Researcher: The target is the phosphocarrier protein HPr from an Actinomycetes bacterium: MPDSSAALSAMCEVVVGSAAGLHARPAAIVVQTASKLQAAITIQKDDGPVINARSIMSLLTGGIHQGDRIILRAVGESAQDDVKVMADLIAKELDEGTEHH

The starting minibinder is: DDFSFEELLEMLKERIKEIREVIKKFKGYDKKIVRQLMEVHSVLVNQAEDARASKKDKGKSKKSDIEVAKDNLEDAQRFLRFARRLLRELRRR

This is the structural model for those sequences.
Amino acid sequence: MPDSSAALSAMCEVVVGSAAGLHARPAAIVVQTASKLQAAITIQKDDGPVINARSIMSLLTGGIHQGDRIILRAVGESAQDDVKVMADLIAKELDEGTEHH
Amino acid sequence: DDFSFEELLEMLKERIKEIREVIKKFKGYDKKIVRQLMEVHSVLVNQAEDARASKKDKGKSKKSDIEVAKDNLEDAQRFLRFARRLLRELRRR
Repeated sequence: MPDSSAALSAMCEVVVGSAAGLHARPAAIVVQTASKLQAAITIQKDDGPVINARSIMSLLTGGIHQGDRIILRAVGESAQDDVKVMADLIAKELDEGTEHH
Repeated sequence: DDFSFEELLEMLKERIKEIREVIKKFKGYDKKIVRQLMEVHSVLVNQAEDARASKKDKGKSKKSDIEVAKDNLEDAQRFLRFARRLLRELRRR
């Protein structure tokens, strides 16, 4: 079995946790994280366009809202680790400077 | 012809300055709009800084550095066009 192509790709499904969706500050955090990861990550909601996670404009125009189920795909070095990092991040509430209760 | 990394970075820096000037013209409109525009501006600035820092660590530009610079510039150009269009639409209302 060829080993490199399977090991260099990964995918994961995640539900968007941020109340603002992937807009404004959550989008900024996602893009900044994606820019630092080794793998190239894409985001896709349903049959919508494939979004480059490193492009702030592509992310903002993707129409991704809280509760949306999206597919993350990673290609490249560390794809499995990187897709999990991004999934965990997107599942969180990223924008709220919510006071503790 | 193809642009060098430094040329792409300078073009990006110029677009970022133009973006800031356009955002200033949103003064007096809904503050949520200004906040959102500033968030995008900050991402573009950070990406420019990250790209420059990465090049300094390695000394010479690599193909991946140039491709990142091209992507950063394209995003800034898209955002500038979007911001200008949004301003025109707000002024028509």

Modeller: Every structure and binding outcome here is predicted from a modelled interface, not measured.

Researcher: What does D50L/A53K do to the starting binder?

Modeller: It is predicted to be advantageous and becomes the current lead. On binder helix 2, Asp50 only grazes target Lys36, whereas Leu50 rests against target Ser35, plausibly covering that surface better. Position 53 makes no lasting contact either way. Binder Glu39 also gains a salt bridge to target Arg25, though neither mutation can be credited alone.

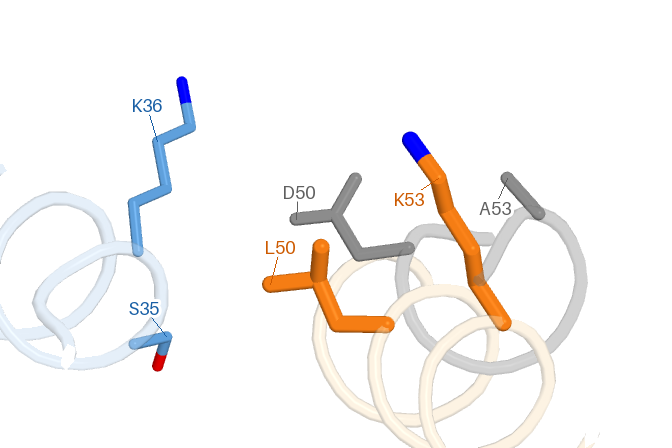
D50L/A53K beside target Ser35 and Lys36, with old side chains gray, new ones orange and target residues blue. Dashes in these pictures mark polar contacts in a single prediction; the text counts only contacts that most of the models share.

Researcher: How about D1S/K63E/I66K on that lead?

Modeller: These mutations are predicted to be tolerated, with no real gain, so the lead stays. Binder position 1 is in a loop, and 63 and 66 are on helix 3. None engages the target before or after, which probably explains why their charges matter little.

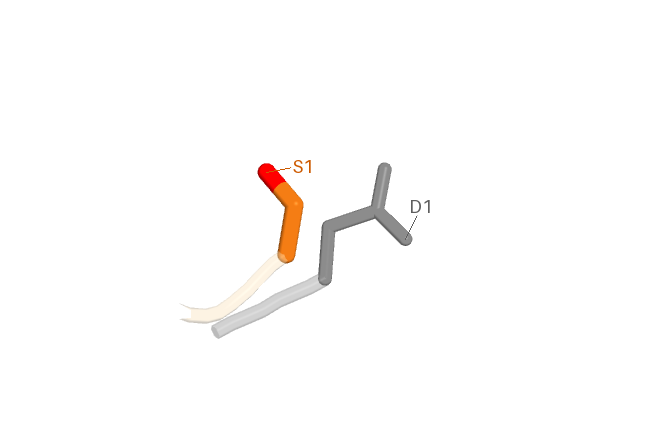
D1S, with no target residue near enough to draw.

Researcher: And E39V/L44I/F79Y?

Modeller: That candidate is expected to be a much weaker binder and is dropped. On helix 2, Val39 gives up glutamate's packing and salt bridge with target Arg25 and only brushes target Ala28, while Ile44 meets target Ile56 more fully than leucine. On helix 3, Tyr79 keeps the contact with target Met57. Valine may be too short, or tyrosine's hydroxyl awkward to bury, but the effects cannot be separated.

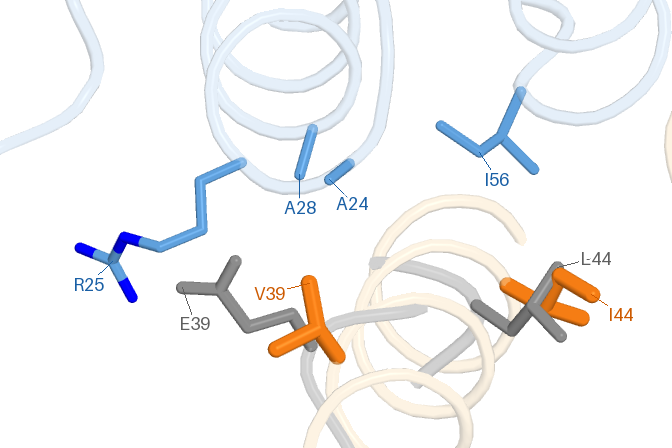
E39V/L44I with target Ala24, Arg25, Ala28 and Ile56.

Researcher: What happens with E39W/D75F/R78Y?

Modeller: It is predicted to be severely damaging, and the lead stands. In the lead, binder Glu39 pairs with target Arg25. On helix 3, Asp75 hydrogen-bonds to target Ser55 and the Ile56 backbone, Arg78 bonds to target Ser58, and both lie against target Met57. The candidate cannot be placed reliably, so its contacts are unknown, but bulky aromatics seem unlikely to reproduce that polar network.

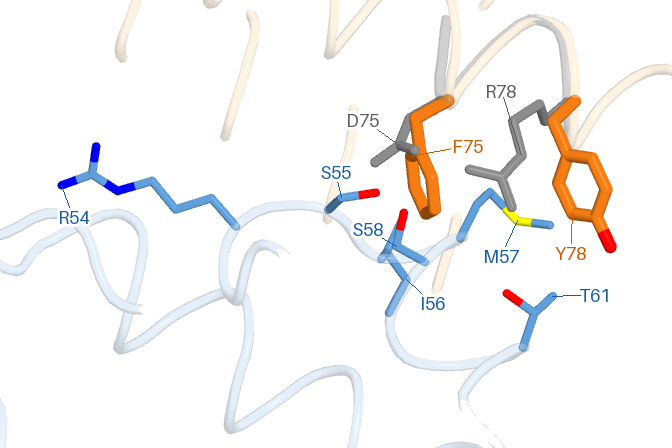
D75F/R78Y overlaid on the lead's pose, with target Arg54, Ser55, Ile56, Met57, Ser58 and Thr61.

Researcher: What about A48F/L50N/A51L, all on helix 2?

Modeller: A weaker binder is expected, so it is set aside. Asn50 loses the contact leucine makes with target Ser35, while binder positions 48 and 51 stay out of the interface. Lost packing is a reasonable explanation, although the enlarged side chains could also disturb the binder's fold.

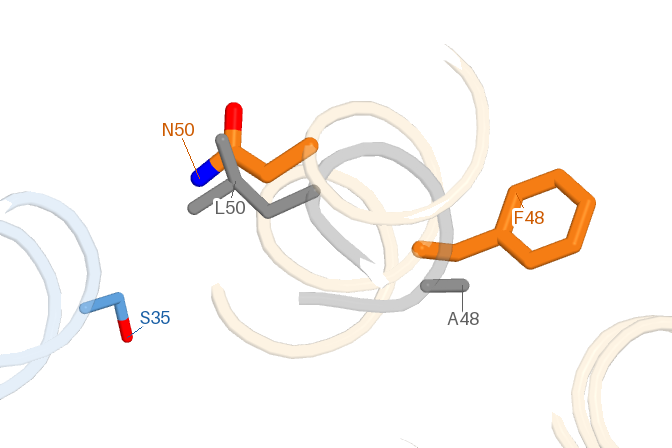
A48F/L50N with target Ser35.

Researcher: How does L50W/R78Q fare?

Modeller: The pair is predicted to be highly damaging and is not kept. It replaces binder Leu50, which covers target Ser35, and binder Arg78, which reaches target Met57 and Ser58. No dependable bound arrangement emerges. Tryptophan may be too bulky, or glutamine too short to do arginine's job.

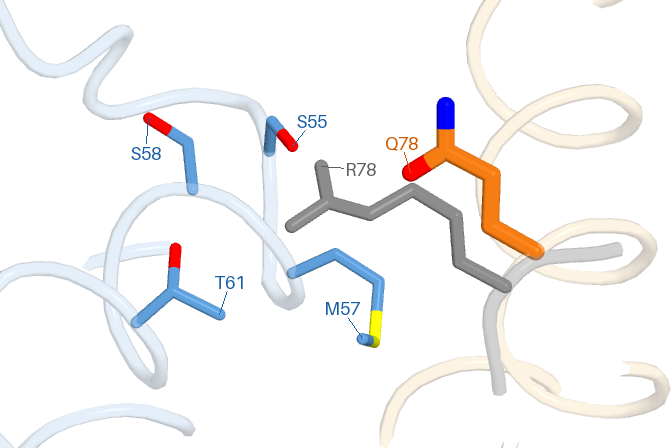
R78Q with target Ser55, Met57, Ser58 and Thr61.

Researcher: Does V40I/D65T change anything?

Modeller: It is predicted to be neutral, leaving the lead in place. On helix 2, Ile40 keeps valine's contact with target Ile56 and extends to target Leu60. Position 65 on helix 3 stays clear of the target. The extra hydrophobic contact brings no evident benefit.

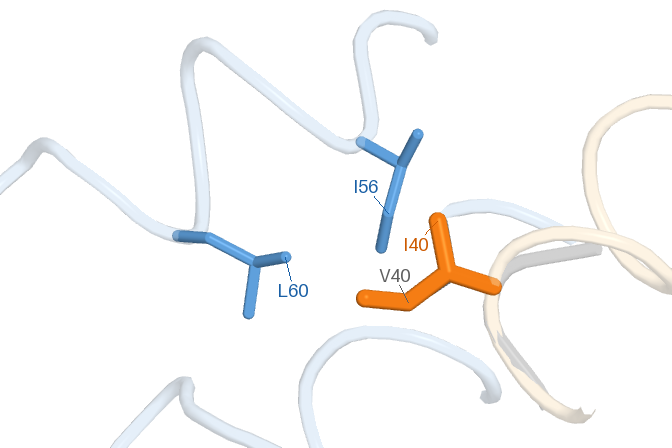
V40I with target Ile56 and Leu60.

Researcher: And E39R/V40E/V43T?

Modeller: This is expected to be a far weaker binder and is discarded. Its placement is uncertain, so only the old contacts offer clues. Arg39 would put a positive charge near target Arg25. Binder Val40 and Val43 both cover target Ile56, and Val43 also meets target Ala28, Val31 and Gln32. A carboxylate and a hydroxyl would probably be costly to bury on this largely nonpolar patch.

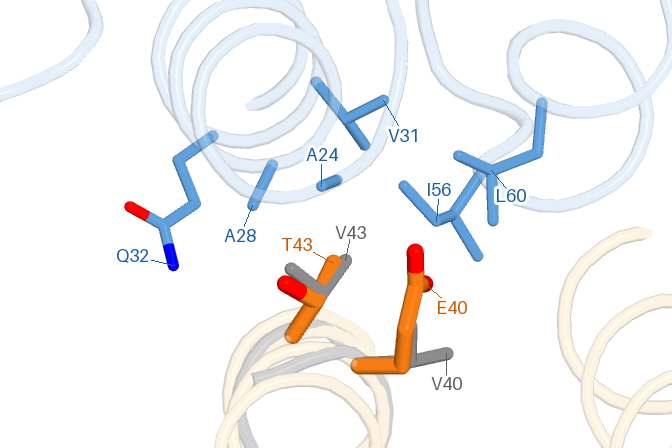
V40E/V43T overlaid on the lead's pose, with target Ala24, Ala28, Val31, Gln32, Ile56 and Leu60.

Researcher: What comes of L44H/V68I?

Modeller: It is expected to be a stronger binder and becomes the current lead. His44, like leucine, only skims target Ile56, while Ile68 on helix 3 gains a light touch on target Arg54. Elsewhere, binder Leu50 now meets target Lys36, and binder Phe82 meets target Met57. The pair may help indirectly, by adjusting how the helices sit.

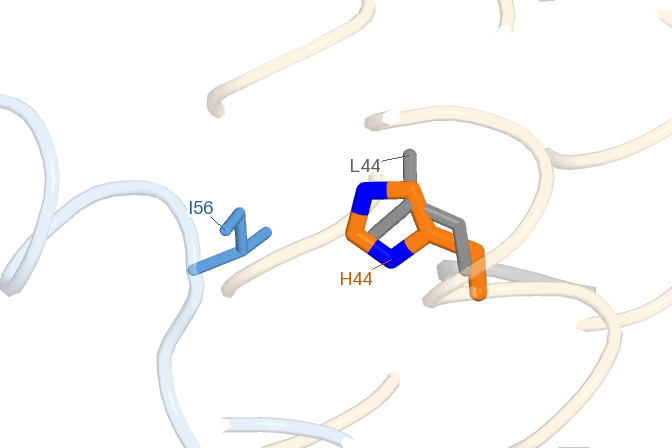
L44H with target Ile56.

Researcher: From there, what about H44K/D71Y/F79I?

Modeller: The combination is predicted to be very damaging, so the lead holds. There, binder His44 and Asp71, the latter on helix 3, lightly touch target Ile56 and Asn52 respectively, and binder Phe79 lies against target Met57. The candidate has no trustworthy placement. A charge near target Ile56 or crowding by tyrosine could be responsible, but the contacts do not settle it.

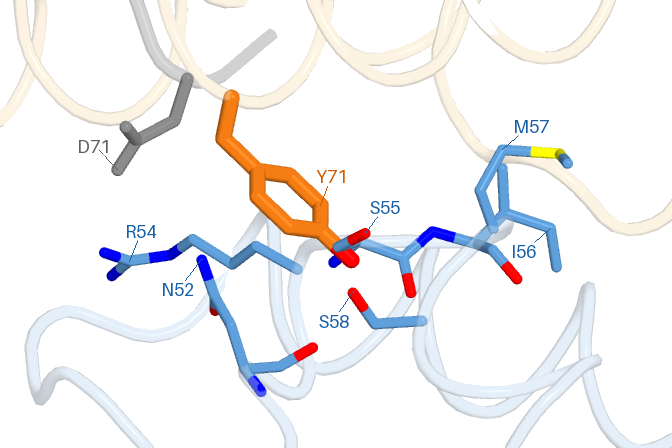
D71Y overlaid on the lead's pose, with target Asn52 and Arg54 through Ser58.

Researcher: How does E39L/F79L compare?

Modeller: It is predicted to be tolerated, without displacing the lead. In this lead, binder Glu39 only grazes target Arg25 and Ala28, whereas Leu39 settles against both and target Ala24. Leu79 still meets target Met57, but binder Phe82 loses its contact there. Gain and loss may cancel, and position 39 apparently need not be acidic.

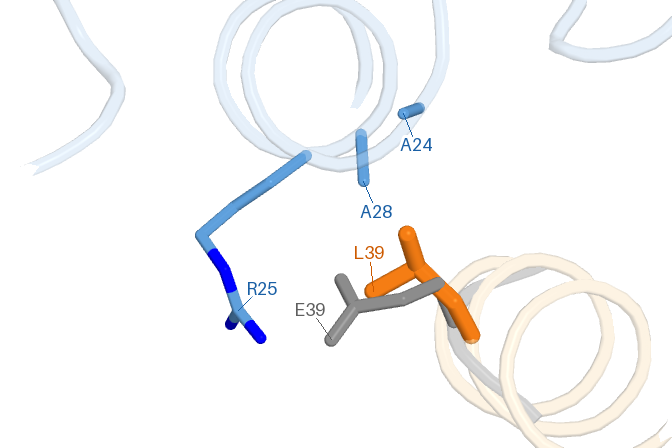
E39L with target Ala24, Arg25 and Ala28.

Researcher: And K31P/E39I/F79A?

Modeller: These mutations are predicted to be advantageous, and all enter the current lead. Ile39 turns a marginal contact into packing against target Ala24 and Arg25, plausibly because alanine and arginine's hydrocarbon stem offer nonpolar surface. Ala79 still contacts target Met57 despite its size. Binder position 31, on helix 2, has no lasting contact as lysine or proline. Each mutation's share is unresolved.

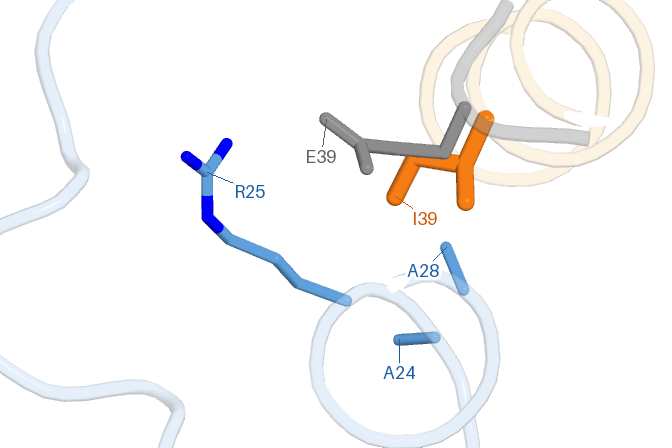
E39I with target Ala24, Arg25 and Ala28.

Researcher: What does V40I/S42D/E67Q do?

Modeller: Binding is expected to be about the same, so the lead is retained. Ile40 adds target Met57 and Leu60 to valine's contact with Ile56. Position 42 on helix 2 brushes target Gln32 as either residue, and position 67 on helix 3 remains outside the interface.

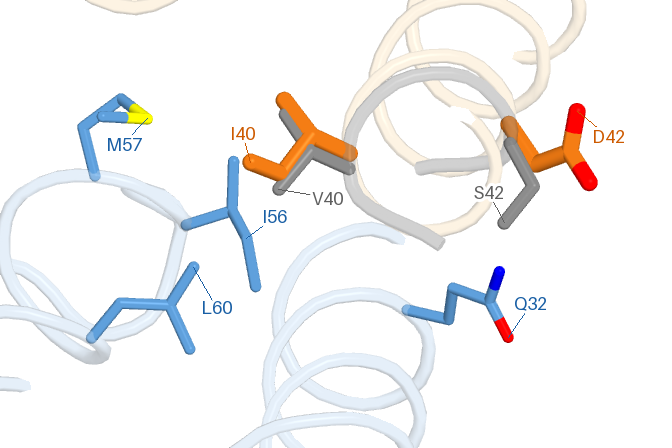
V40I/S42D with target Gln32, Ile56, Met57 and Leu60.

Researcher: What about V40I/K70R/L86T?

Modeller: This too is predicted to be tolerated and is not adopted. Ile40 again spans target Ile56, Met57 and Leu60, while positions 70 and 86 on helix 3 engage no target residue before or after.

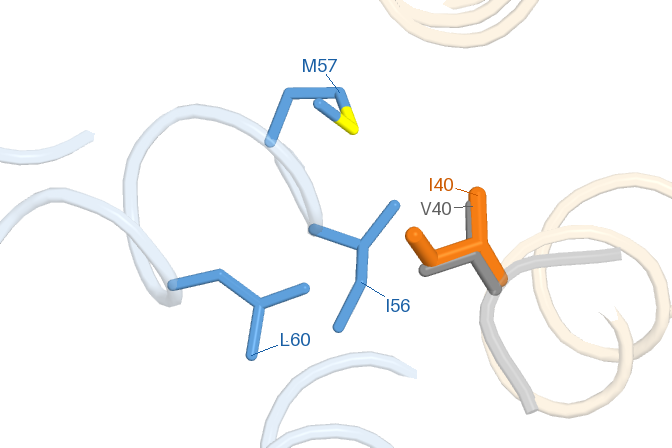
V40I with target Ile56, Met57 and Leu60.

Researcher: How does R35E/Q77R fare?

Modeller: The predicted effect is neutral, and the lead is unchanged. Neither position 35 on helix 2 nor position 77 on helix 3 holds a target contact in either form, so the altered charges probably have no partner there.

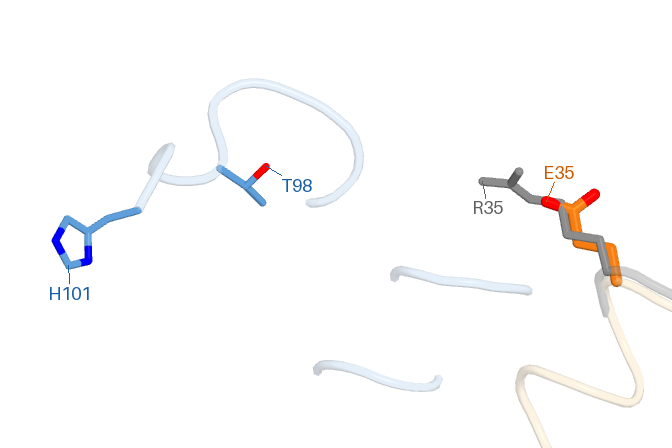
R35E with target Thr98 and His101.

Researcher: And V40I/K60R?

Modeller: It is expected to be neither a stronger nor a weaker binder, so the lead stays. Binder loop position 60 remains uninvolved, and Ile40 again extends from target Ile56 to Met57 and Leu60. The contacts do not explain why that wider reach repeatedly fails to help.

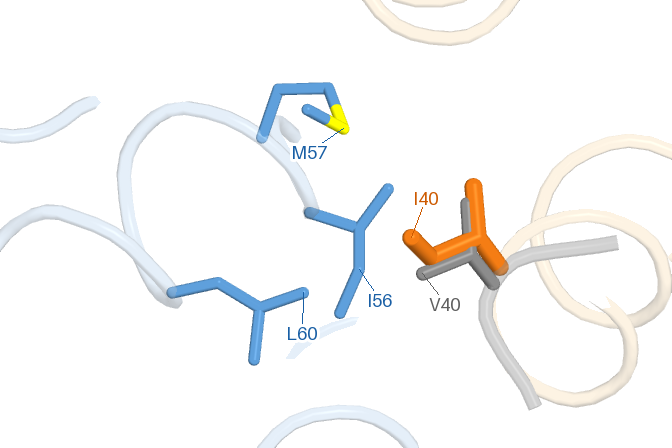
V40I beside target Ile56, Met57 and Leu60.

Researcher: Which design comes out best overall?

Modeller: The one carrying K31P/E39I/L44H/D50L/A53K/V68I/F79A, which has a confidently modelled interface and is expected to be a much stronger binder than the start.

Its sequence is: DDFSFEELLEMLKERIKEIREVIKKFKGYDPKIVRQLMIVHSVHVNQAELARKSKKDKGKSKKSDIEIAKDNLEDAQRALRFARRLLRELRRR

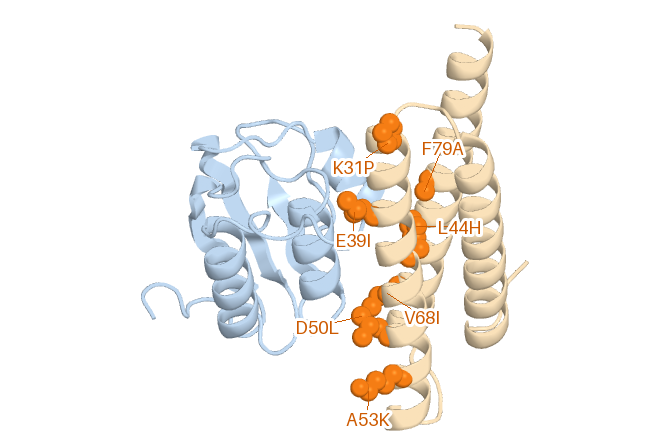
The final complex, with the target pale blue, the binder pale orange and side chains that differ from the start as orange spheres.

Researcher: What does this target want from a binder?

Modeller: The predictions favor a mostly aliphatic face on binder helix 2: Ile39 against target Ala24 and Arg25, Val40 and Val43 over target Ile56, and Leu50 against target Ser35 and Lys36. Val43 also reaches target Ala28 and Val31. Binder Asn46 meets target Gln32, and binder Gln47 hydrogen-bonds to target Ser35 and the Arg54 backbone, though neither is tested by mutation.

On helix 3, they favor keeping Asp75, which bonds to target Ser55 and the backbone of Ile56 and Met57, and Arg78, which bonds to target Ser58. These join binder Ala79 and Phe82 around target Met57, so position 79 need not be aromatic. Binder Ile68 lies against target Arg54.

They disfavor replacing Asp75 or Arg78, making positions 40 and 43 polar, or exchanging Leu50 for asparagine or tryptophan, though each warning rests on combined mutations. E39V/L44I/F79Y and H44K/D71Y/F79I are also combinations to avoid. Enlarging Val40 to isoleucine, or merely changing charges away from the interface, offers no predicted gain.